# A nanobody against a helical surface of lytic murein transglycosylase

The binder covers a largely helical surface of a lytic murein transglycosylase from Enterobacteriaceae, where a tryptophan and several aliphatic side chains lie among asparagines and serines. The binder is a 126-residue nanobody (VHH), and the target sequence may represent a single domain of the enzyme. All structures and binding effects here are computed, and none is measured experimentally.

Target sequence: MTGKSQPNACDKLFSVWRASGKQDPLAYLERIRLAMKAGNTGLVTVLAGQMPAEYQTIASAIITLANDPNNVLSFAWATGATDFTRQMAAVAFASVARQDAENARLMIPSLVQAQKLNEEQTQALRDIVAWRLMGNDVTRCAGEMAR

Starting nanobody: QVQLQESGGGLVQAGGSLRLSCAASGNIFKFFAMGWYRQAPGKERELVASISPVGNTNYADSVKGRFTISRDNAKNTVYLQMNSLKPEDTAVYYCAAGYPLSPSSTSLPREDVHYWGQGTQVTVSS

Backbone model:
């Protein structure tokens, strides 16, 4: 980040995190995201549970999301809109789309508003849905040919 | 797949009461704004009442004070209590669901309804 910093709630919370003696908060959050993407809900639970006390509200939201990605809209409404929360929502959204691509498509406008997604981030969600719908057509076609 | 199933319609004399129920399949009911639309013969489908995920409600002017919408998230069910029924309340009543833009929003315009029920007939005789 090359721009000037501005005081805000995120800057204050990161200062509290660093003062607690924990390592780089961005690297720690990236570990959580990768664990969730891998489906390792046990590791997500451990990592989120070890976050500083000031973060326990978002830690609980992360654990709930990892245990059931269908909570992605509740997660998006309950958390602030940061790069991390947007990335976590996208990981959970991919799981929702895998289960029911049409339902996931219908969620997109609500997720866009709740997490203030830009057009690139919004298109990423649409691409996830499109990929799942394309895969569904291929599977159905293969099954019919096997008859 | 979300499916909505209405029940509780029927024939009732003017001044009477009915309670409509709408059961939703699936585990995502709690995220929906839920509502009741109605369609009288020859008329367009109109919103009667809606309820947000957190329980805020909205009513058409024609039913305020007579109808009450409520929800039970544990049973995945929305209700419409209809009191002091009038012949002009005669219509097919449809359960409607859609993802709201916020959890407090009661907004459920027709274009934002993602799932519809099959409809239940309410007939109010004079």
């Amino acid at each position: 980040m090359t721009g000037k910093s501005q005081p805000n709630a995120c800057d204050k919370l990161f200062s509290v995190w660093r003062a607690s003696g924990k390592q780089d908060p961005l690297a720690y959050l990236e570990r959580i995201r990768l664990a969730m993407k891998a489906g390792n809900t046990g590791l997500v639970t451990v990592l989120a549970g070890q976050m500083p006390a000031e973060y326990q509200t978002i830690a609980s939201a992360i654990i709930t999301l990892a245990n059931d990605p269908n909570n992605v809209l509740s997660f998006a409404w309950a958390t602030g809109a940061t790069d991390f929360t947007r990335q976590m929502a996208a990981v959970a959204f991919a799981s929702v789309a895998r289960q029911d691509a049409e339902n996931a498509r219908l969620m997109i406008p609500s997720l866009v508003q709740a997490q203030k997604l830009n057009e690139e981030q919004t298109q990423a969600l649409r691409d996830i849905v499109a990929w799942r719908l394309m895969g569904n057509d291929v599977t159905r076609c293969a099954g019919e040919m096997a008859r | 797949q979300v499916q909505l199933q209405e029940s509780g319609g029927g024939l009732v004399q003017a001044g009477g009461s009915l309670r409509l129920s709408c059961a939703a399949s699936g585990n995502i009911f709690k995220f929906f704004a839920m509502g009741w639309y109605r369609q009288a013969p020859g008329k367009e489908r109109e919103l009667v009442a809606s309820i947000s995920p957190v329980g805020n409600t909205n009513y058409a002017d024609s039913v305020k004070g007579r109808f009450t919408i409520s929800r039970d998230n544990a049973k995945n069910t929305v209700y419409l209590q209809m009191n002091s029924l009038k012949p002009e309340d005669t219509a097919v009543y449809y359960c409607a669901a859609g993802y709201p833009l916020s959890p407090s929003s009661t907004s459920l315009p027709r274009e934002d309804v993602h799932y519809w029920g099959q409809g239940t007939q309410v007939t109010v005789s004079s």

Numbering runs sequentially along each chain and follows no antibody scheme. Each trial makes one or more replacements in the parent sequence, meaning the best design so far, and is compared with it.

## CDR3 and CDR1 across the helices

Trial 1 makes p.Leu101Arg in CDR3, where the leucine rests against target Pro109 and Gln113. Think of this replacement as a predicted upgrade to binding, and it is carried forward. Arg101 keeps both contacts, reaches target Ser110 and forms a backbone hydrogen bond to target Trp77. Its long aliphatic stem probably stands in for leucine while covering more surface.

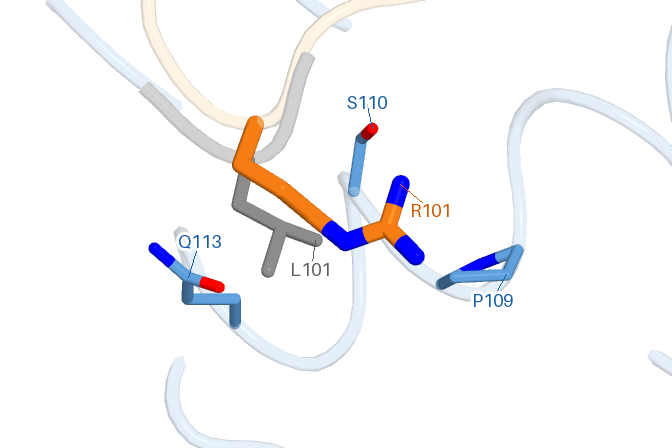
The site of p.Leu101Arg, with the old side chain gray, the new one orange, and target Pro109, Ser110 and Gln113 blue. In every panel, a dashed line is a polar contact in that particular model; only those that persist from model to model count as bonds in the text.

Trial 2 combines p.Phe31Asp in CDR1 with p.Tyr99Phe and p.Arg101Leu in CDR3. Beforehand, Phe31 touches target Asn70 and Asn71, and Arg101 has the contacts just described. Tyr99 lies against target Leu73, Asn103, Leu106 and Met107, hydrogen-bonding to the asparagine. Assuming the binder acquires all three replacements, the complex is predicted to be more stable, and this becomes the parent sequence.

Asp31 hydrogen-bonds to target Ser74 and meets Leu73 and Trp77. Phe99 keeps the same neighbours, loses the bond to target Asn103 and gains a backbone bond to Ser110, while Leu101 resumes its original contacts. Binder Asn27, Lys30 and Pro53 engage target Asn70, Asn71 and Trp77, respectively. CDR1 may be better seated, but no single replacement can be credited.

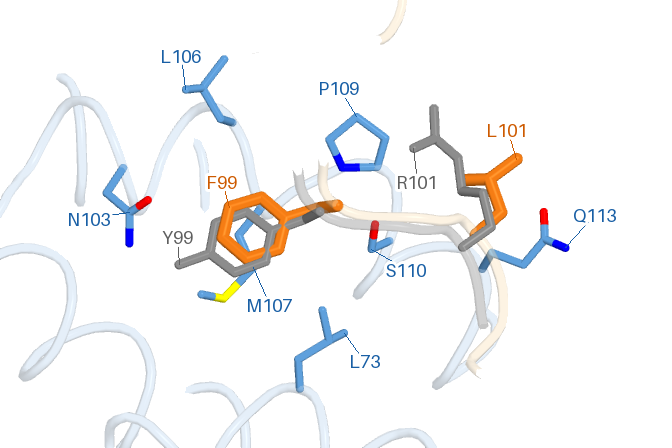
The replacements p.Tyr99Phe and p.Arg101Leu with target Leu73, Asn103, Leu106, Met107, Pro109, Ser110 and Gln113.

Trial 3 introduces p.Asn27Lys and p.Asp31Tyr in CDR1 and p.Tyr115Leu in CDR3. Asn27 touches target Asn70, Asp31 bonds to target Ser74, and Tyr115 bonds to target Asn103 while contacting Leu106. On this prediction, the set would make binding far weaker, and it is dropped. The variant cannot be placed reliably on the target. Disrupting two hydrogen-bonding sites could be responsible, though the effects cannot be separated.

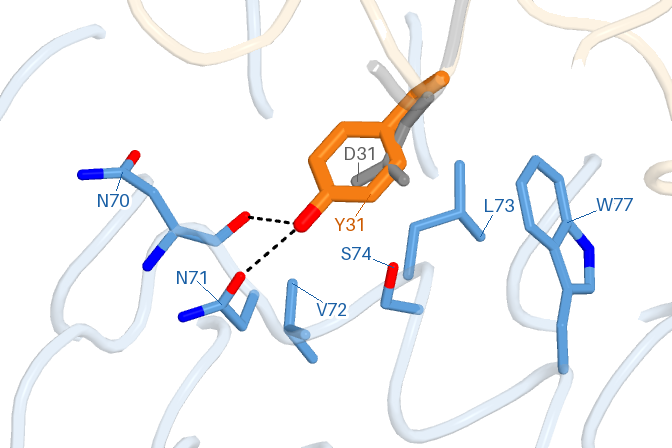
The site of p.Asp31Tyr beside target Asn70 through Ser74 and Trp77.

## Around target Trp77 and Ser74

Trial 4 makes p.Pro103Phe in CDR3, where the proline lies against target Trp77. Computationally, this binder compares very unfavorably with the parent sequence. Phe103 still touches the tryptophan, but binder Asp31, Pro53 and Pro100 all lose contact with it. The larger ring appears to keep its own contact at the expense of residues from all three loops.

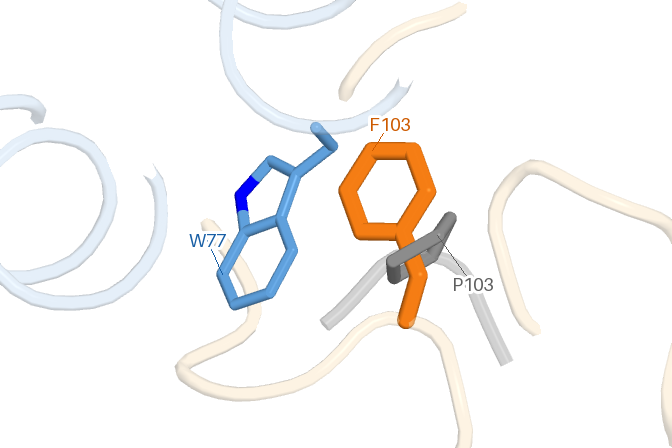
The replacement p.Pro103Phe beside target Trp77.

Trial 5 replaces the same proline on target Trp77 through p.Pro103Tyr. The prediction amounts to a large downgrade to binding. Tyr103 contacts the tryptophan, and the same three binder residues lose it. Adding a hydroxyl offers no rescue, which suggests that the difficulty is ring size or the loss of proline's backbone constraint.

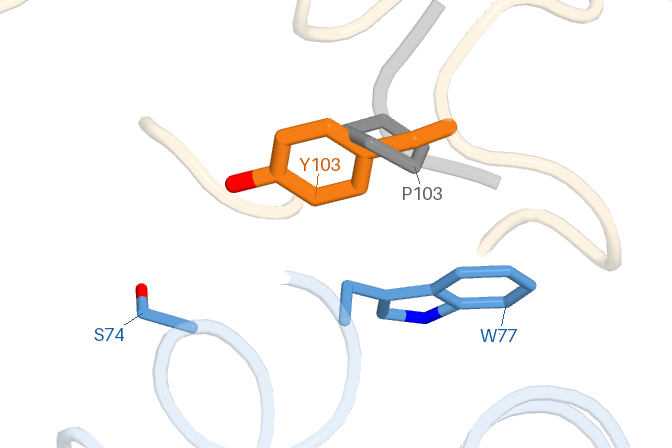
The replacement p.Pro103Tyr with target Ser74 and Trp77.

Trial 6 makes p.Asp31Asn, removing the charge from a residue that bonds to target Ser74 and touches Leu73 and Trp77. With this replacement, the complex is expected to be about as stable as before, and the parent sequence keeps aspartate. Asn31 retains the Ser74 bond and Leu73 contact, gives up Trp77 and bonds to the backbone of target Asn70. Compact hydrogen-bonding character therefore seems to matter more here than negative charge.

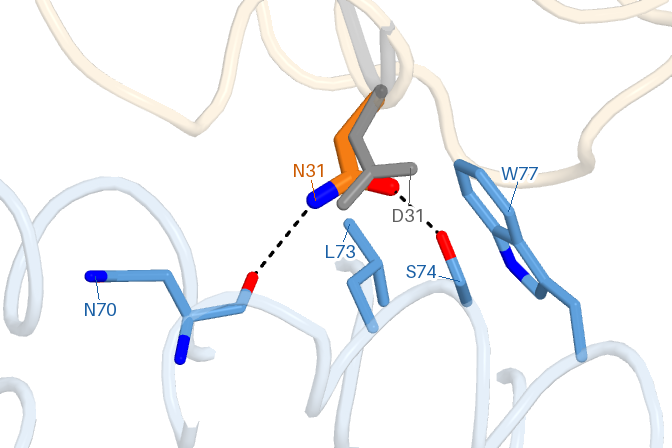
The site of p.Asp31Asn among target Asn70, Leu73, Ser74 and Trp77.

Trial 7 combines p.Lys30Ser, p.Asp31Leu and p.Pro103Ala. In CDR1, Lys30 hydrogen-bonds to target Asn71 and Ser74, and Asp31 also bonds to that serine. Both Asp31 and the CDR3 proline touch target Trp77. As modelled, these replacements would make binding much weaker, and none is kept. No dependable arrangement of the complex emerges. Leucine cannot form a side-chain hydrogen bond, serine has little reach and alanine loosens the backbone, and any of these might contribute.

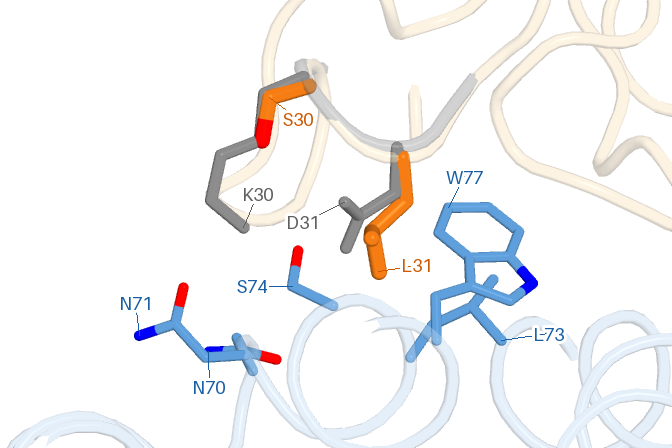
The replacements p.Asp31Leu and p.Lys30Ser, laid onto the parent pose, with target Asn70, Asn71, Leu73, Ser74 and Trp77.

## Between target Asn70 and Met107

Trial 8 makes p.Ile28Ser, p.Asp31Ile and p.Phe99Leu. Ile28 in CDR1 touches target Asn70, Asp31 bonds to target Ser74, and Phe99 spans target Leu73, Asn103, Leu106 and Met107. In the computation, this variant binds far less favorably than the parent sequence.

Ser28 only grazes target Asn70 and Asn103, and Ile31 touches target Leu73 and Trp77 without bonding to Ser74. Leu99 reaches only target Leu106 and Met107 and lacks the backbone bond to Ser110. Binder Tyr115 also loses its bond to target Asn103. Thinner packing and lost hydrogen bonds plausibly act together.

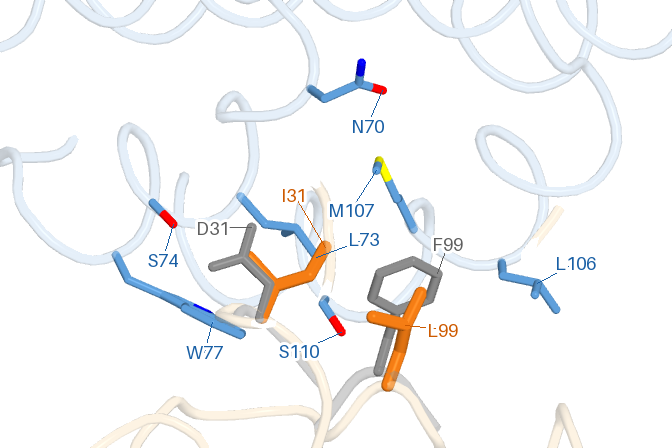
The replacements p.Phe99Leu and p.Asp31Ile with target Asn70, Leu73, Ser74, Trp77, Leu106, Met107 and Ser110.

Trial 9 makes p.Ile28Thr alone, at the isoleucine that rests on target Asn70. This can be read as an upgrade to predicted binding, and it enters the parent sequence. Thr28 exchanges that contact for a hydrogen bond to target Asn103. Threonine keeps isoleucine's branched shape and adds a hydroxyl, which probably suits a position between two asparagines. Serine also has a hydroxyl, but its companions in trial 8 prevent a direct comparison.

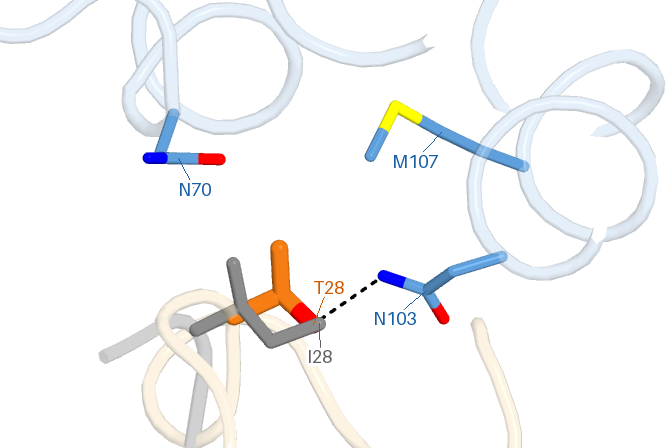
The site of p.Ile28Thr with target Asn70, Asn103 and Met107.

## The tryptophan patch and its flanks

Trial 10 makes p.Pro103Ile at the CDR3 proline that contacts target Trp77. If the binder acquires it, the modelled complex is far less stable, so proline stays. The binder has no trustworthy position from which to read new contacts. Nonpolar character alone is apparently insufficient, and proline's compact ring and restricted backbone may be what this site needs.

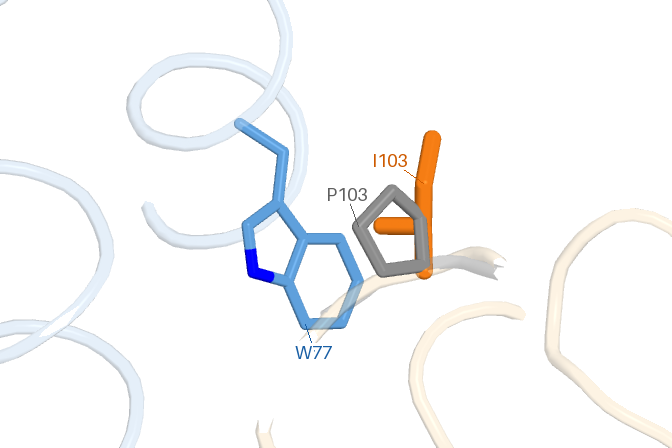
The replacement p.Pro103Ile, laid onto the parent pose, beside target Trp77.

Trial 11 makes p.Asn27Glu in CDR1, where the asparagine touches target Asn70. On this prediction, binding would be little different, and the replacement is not adopted. Glu27 preserves the contact but brings its negative charge near target Asp68. The position seems tolerant of another polar side chain, with any repulsion either small or offset.

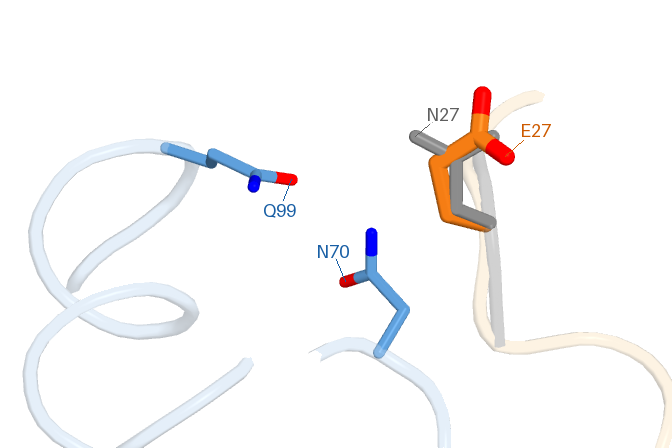
The site of p.Asn27Glu with target Asn70 and Gln99.

Trial 12 introduces p.Pro100Arg in CDR3. This proline sits against target Trp77, and its backbone hydrogen-bonds to target Ser110. Computed binding is much less favorable than for the parent sequence. The variant's placement is uncertain, so contacts cannot explain the result. A long, flexible, charged side chain may be a poor substitute for a ring that both shapes the loop and meets the tryptophan.

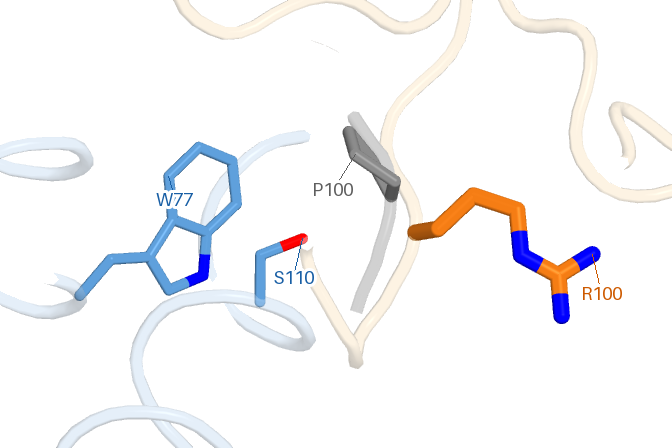
The replacement p.Pro100Arg, laid onto the parent pose, with target Trp77 and Ser110.

Trial 13 combines p.Lys30Met in CDR1 with p.Leu101Ile and p.His114Tyr in CDR3. Lys30 bonds to target Asn71, Leu101 touches target Pro109 and Gln113, and His114 rests on target Leu106. Think of the combination as a large predicted downgrade, which leaves the parent sequence unchanged. No convincing binding geometry results. Methionine lacks lysine's hydrogen-bond donor, isoleucine branches nearer the backbone and tyrosine adds bulk, but their individual roles remain unresolved.

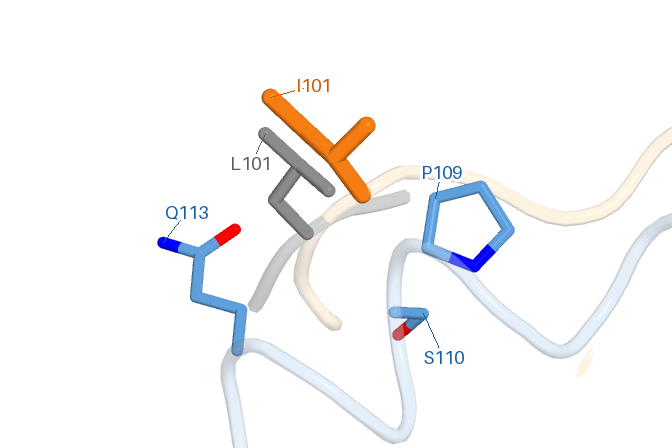
The site of p.Leu101Ile with target Pro109, Ser110 and Gln113.

Trial 14 makes p.Ser102Asp at a CDR3 serine that only brushes target Trp77. Assuming this replacement, predicted stability stays about the same, and serine is retained. Asp102 is equally marginal to the interface, although binder Leu101 gains a backbone hydrogen bond to target Gln113. The side chain probably has too little contact for its charge to matter.

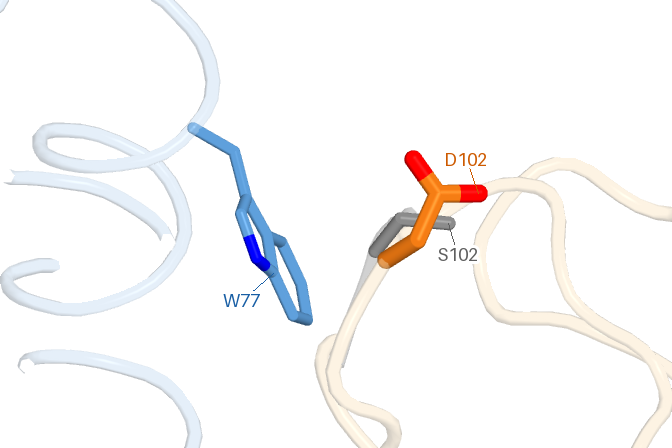
The replacement p.Ser102Asp with target Trp77.

Trial 15 makes p.Pro103Gln, substituting a flexible amide for the proline on target Trp77. According to the prediction, this would make binding far weaker. The binder shifts, Gln103 finds no consistent partner, and binder Asp31, Pro53 and Pro100 lose the tryptophan. Aromatic, aliphatic and polar substitutes all fare poorly, supporting the inference that this proline holds CDR3 in a shape that lets the other residues reach target Trp77.

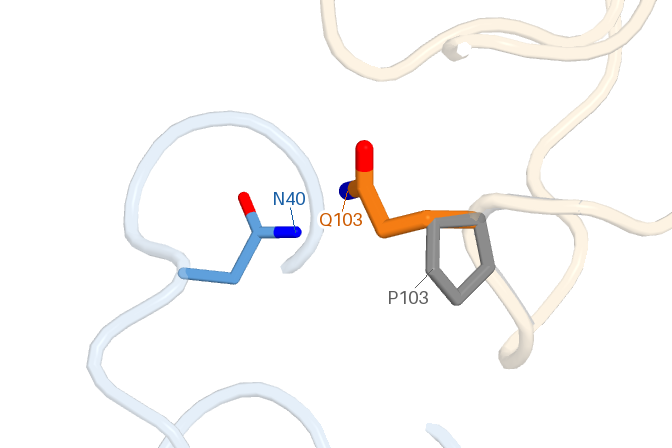
The site of p.Pro103Gln, with the parent binder laid onto the new pose and target Asn40 drawn.

## The patch around target Leu106

Trial 16 makes p.Phe99Pro in CDR3. The phenylalanine covers target Leu73, Asn103, Leu106 and Met107, and its backbone bonds to Ser110. Computationally, the variant binds far less favorably than the parent sequence. Its orientation on the target cannot be assigned with confidence. Proline removes the aromatic surface and the backbone amide hydrogen, so it probably leaves the patch underfilled and may distort the loop.

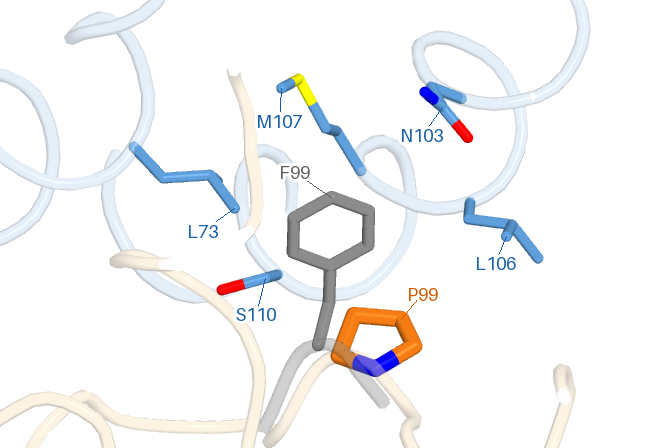
The site of p.Phe99Pro among target Leu73, Asn103, Leu106, Met107 and Ser110.

Trial 17 makes p.Phe99Tyr, returning the starting residue to the same largely nonpolar patch. This counts as a neutral replacement for predicted binding, and phenylalanine stays. Tyr99 keeps every contact and adds a hydrogen bond to target Asn103, while binder Leu101 gains a backbone bond to target Gln113. The shared ring seems to do the work, with the extra bonding perhaps only repaying the cost of removing water from the hydroxyl.

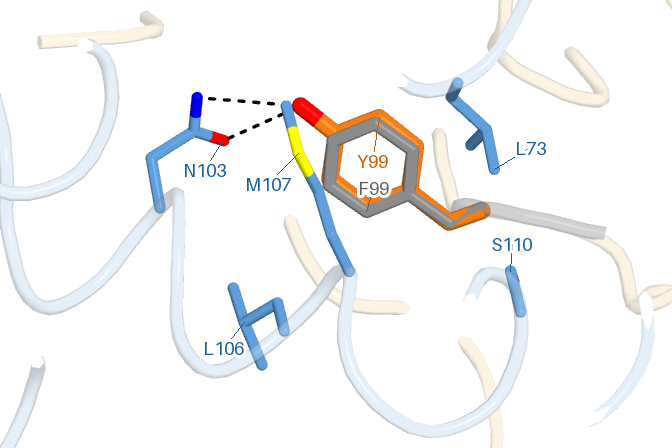
The site of p.Phe99Tyr among target Leu73, Asn103, Leu106, Met107 and Ser110.

Trial 18 makes p.His114Gln in CDR3, where the histidine leans on target Leu106. Should the binder acquire it, the complex is expected to be about as stable as before, and it is not carried forward. Gln114 keeps the contact and hydrogen-bonds to that leucine's backbone, and binder framework residue Val2 meets target Asn103. The contacts do not explain why these additions bring no clear benefit.

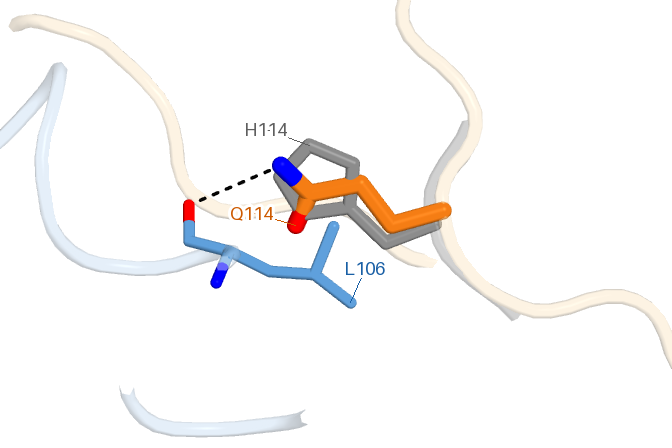
The replacement p.His114Gln beside target Leu106.

## The whole interface

The best design is the one from trial 9, with a confidently modelled interface and predicted binding far better than that of the starting nanobody. It carries p.Ile28Thr, p.Phe31Asp and p.Tyr99Phe, with position 101 back at leucine.

Final nanobody: QVQLQESGGGLVQAGGSLRLSCAASGNTFKDFAMGWYRQAPGKERELVASISPVGNTNYADSVKGRFTISRDNAKNTVYLQMNSLKPEDTAVYYCAAGFPLSPSSTSLPREDVHYWGQGTQVTVSS

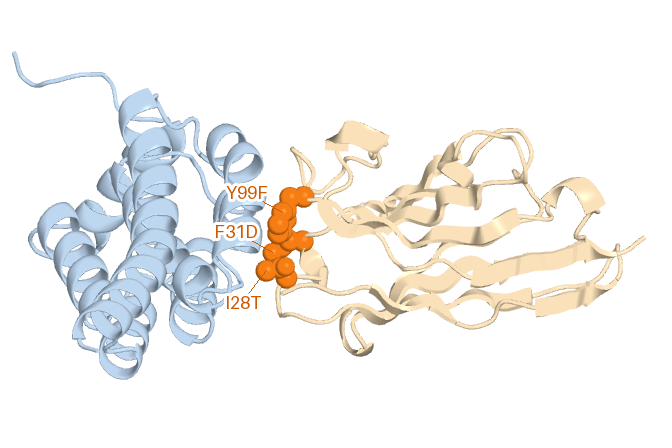
The final complex, with the target pale blue, the binder pale orange and the side chains that differ from the start shown as orange spheres.

The predictions favor a binder that surrounds target Trp77 with compact residues, namely Asp31, Pro53, Pro100 and Pro103, and lays an aromatic ring from position 99, phenylalanine or tyrosine, across target Leu73, Leu106 and Met107. In CDR1 they favor small hydrogen-bonding side chains: threonine at 28 for target Asn103, and aspartate or asparagine at 31 for target Ser74. Binder Lys30 and Tyr115 supply further hydrogen bonds, although neither is tested alone. Leucine at 101 covers target Pro109 and Gln113, and arginine is preferred there in the starting background. Binder positions 27, 102 and 114 accept the polar alternatives tried singly, without clear gain.

The predictions argue against replacing the binder's prolines at 100 and 103 or putting proline at 99. They also disfavor hydrophobic or bulky residues at 31, with less certainty because these are only compared alongside other changes. An added hydrogen bond does not by itself ensure better predicted binding to this target.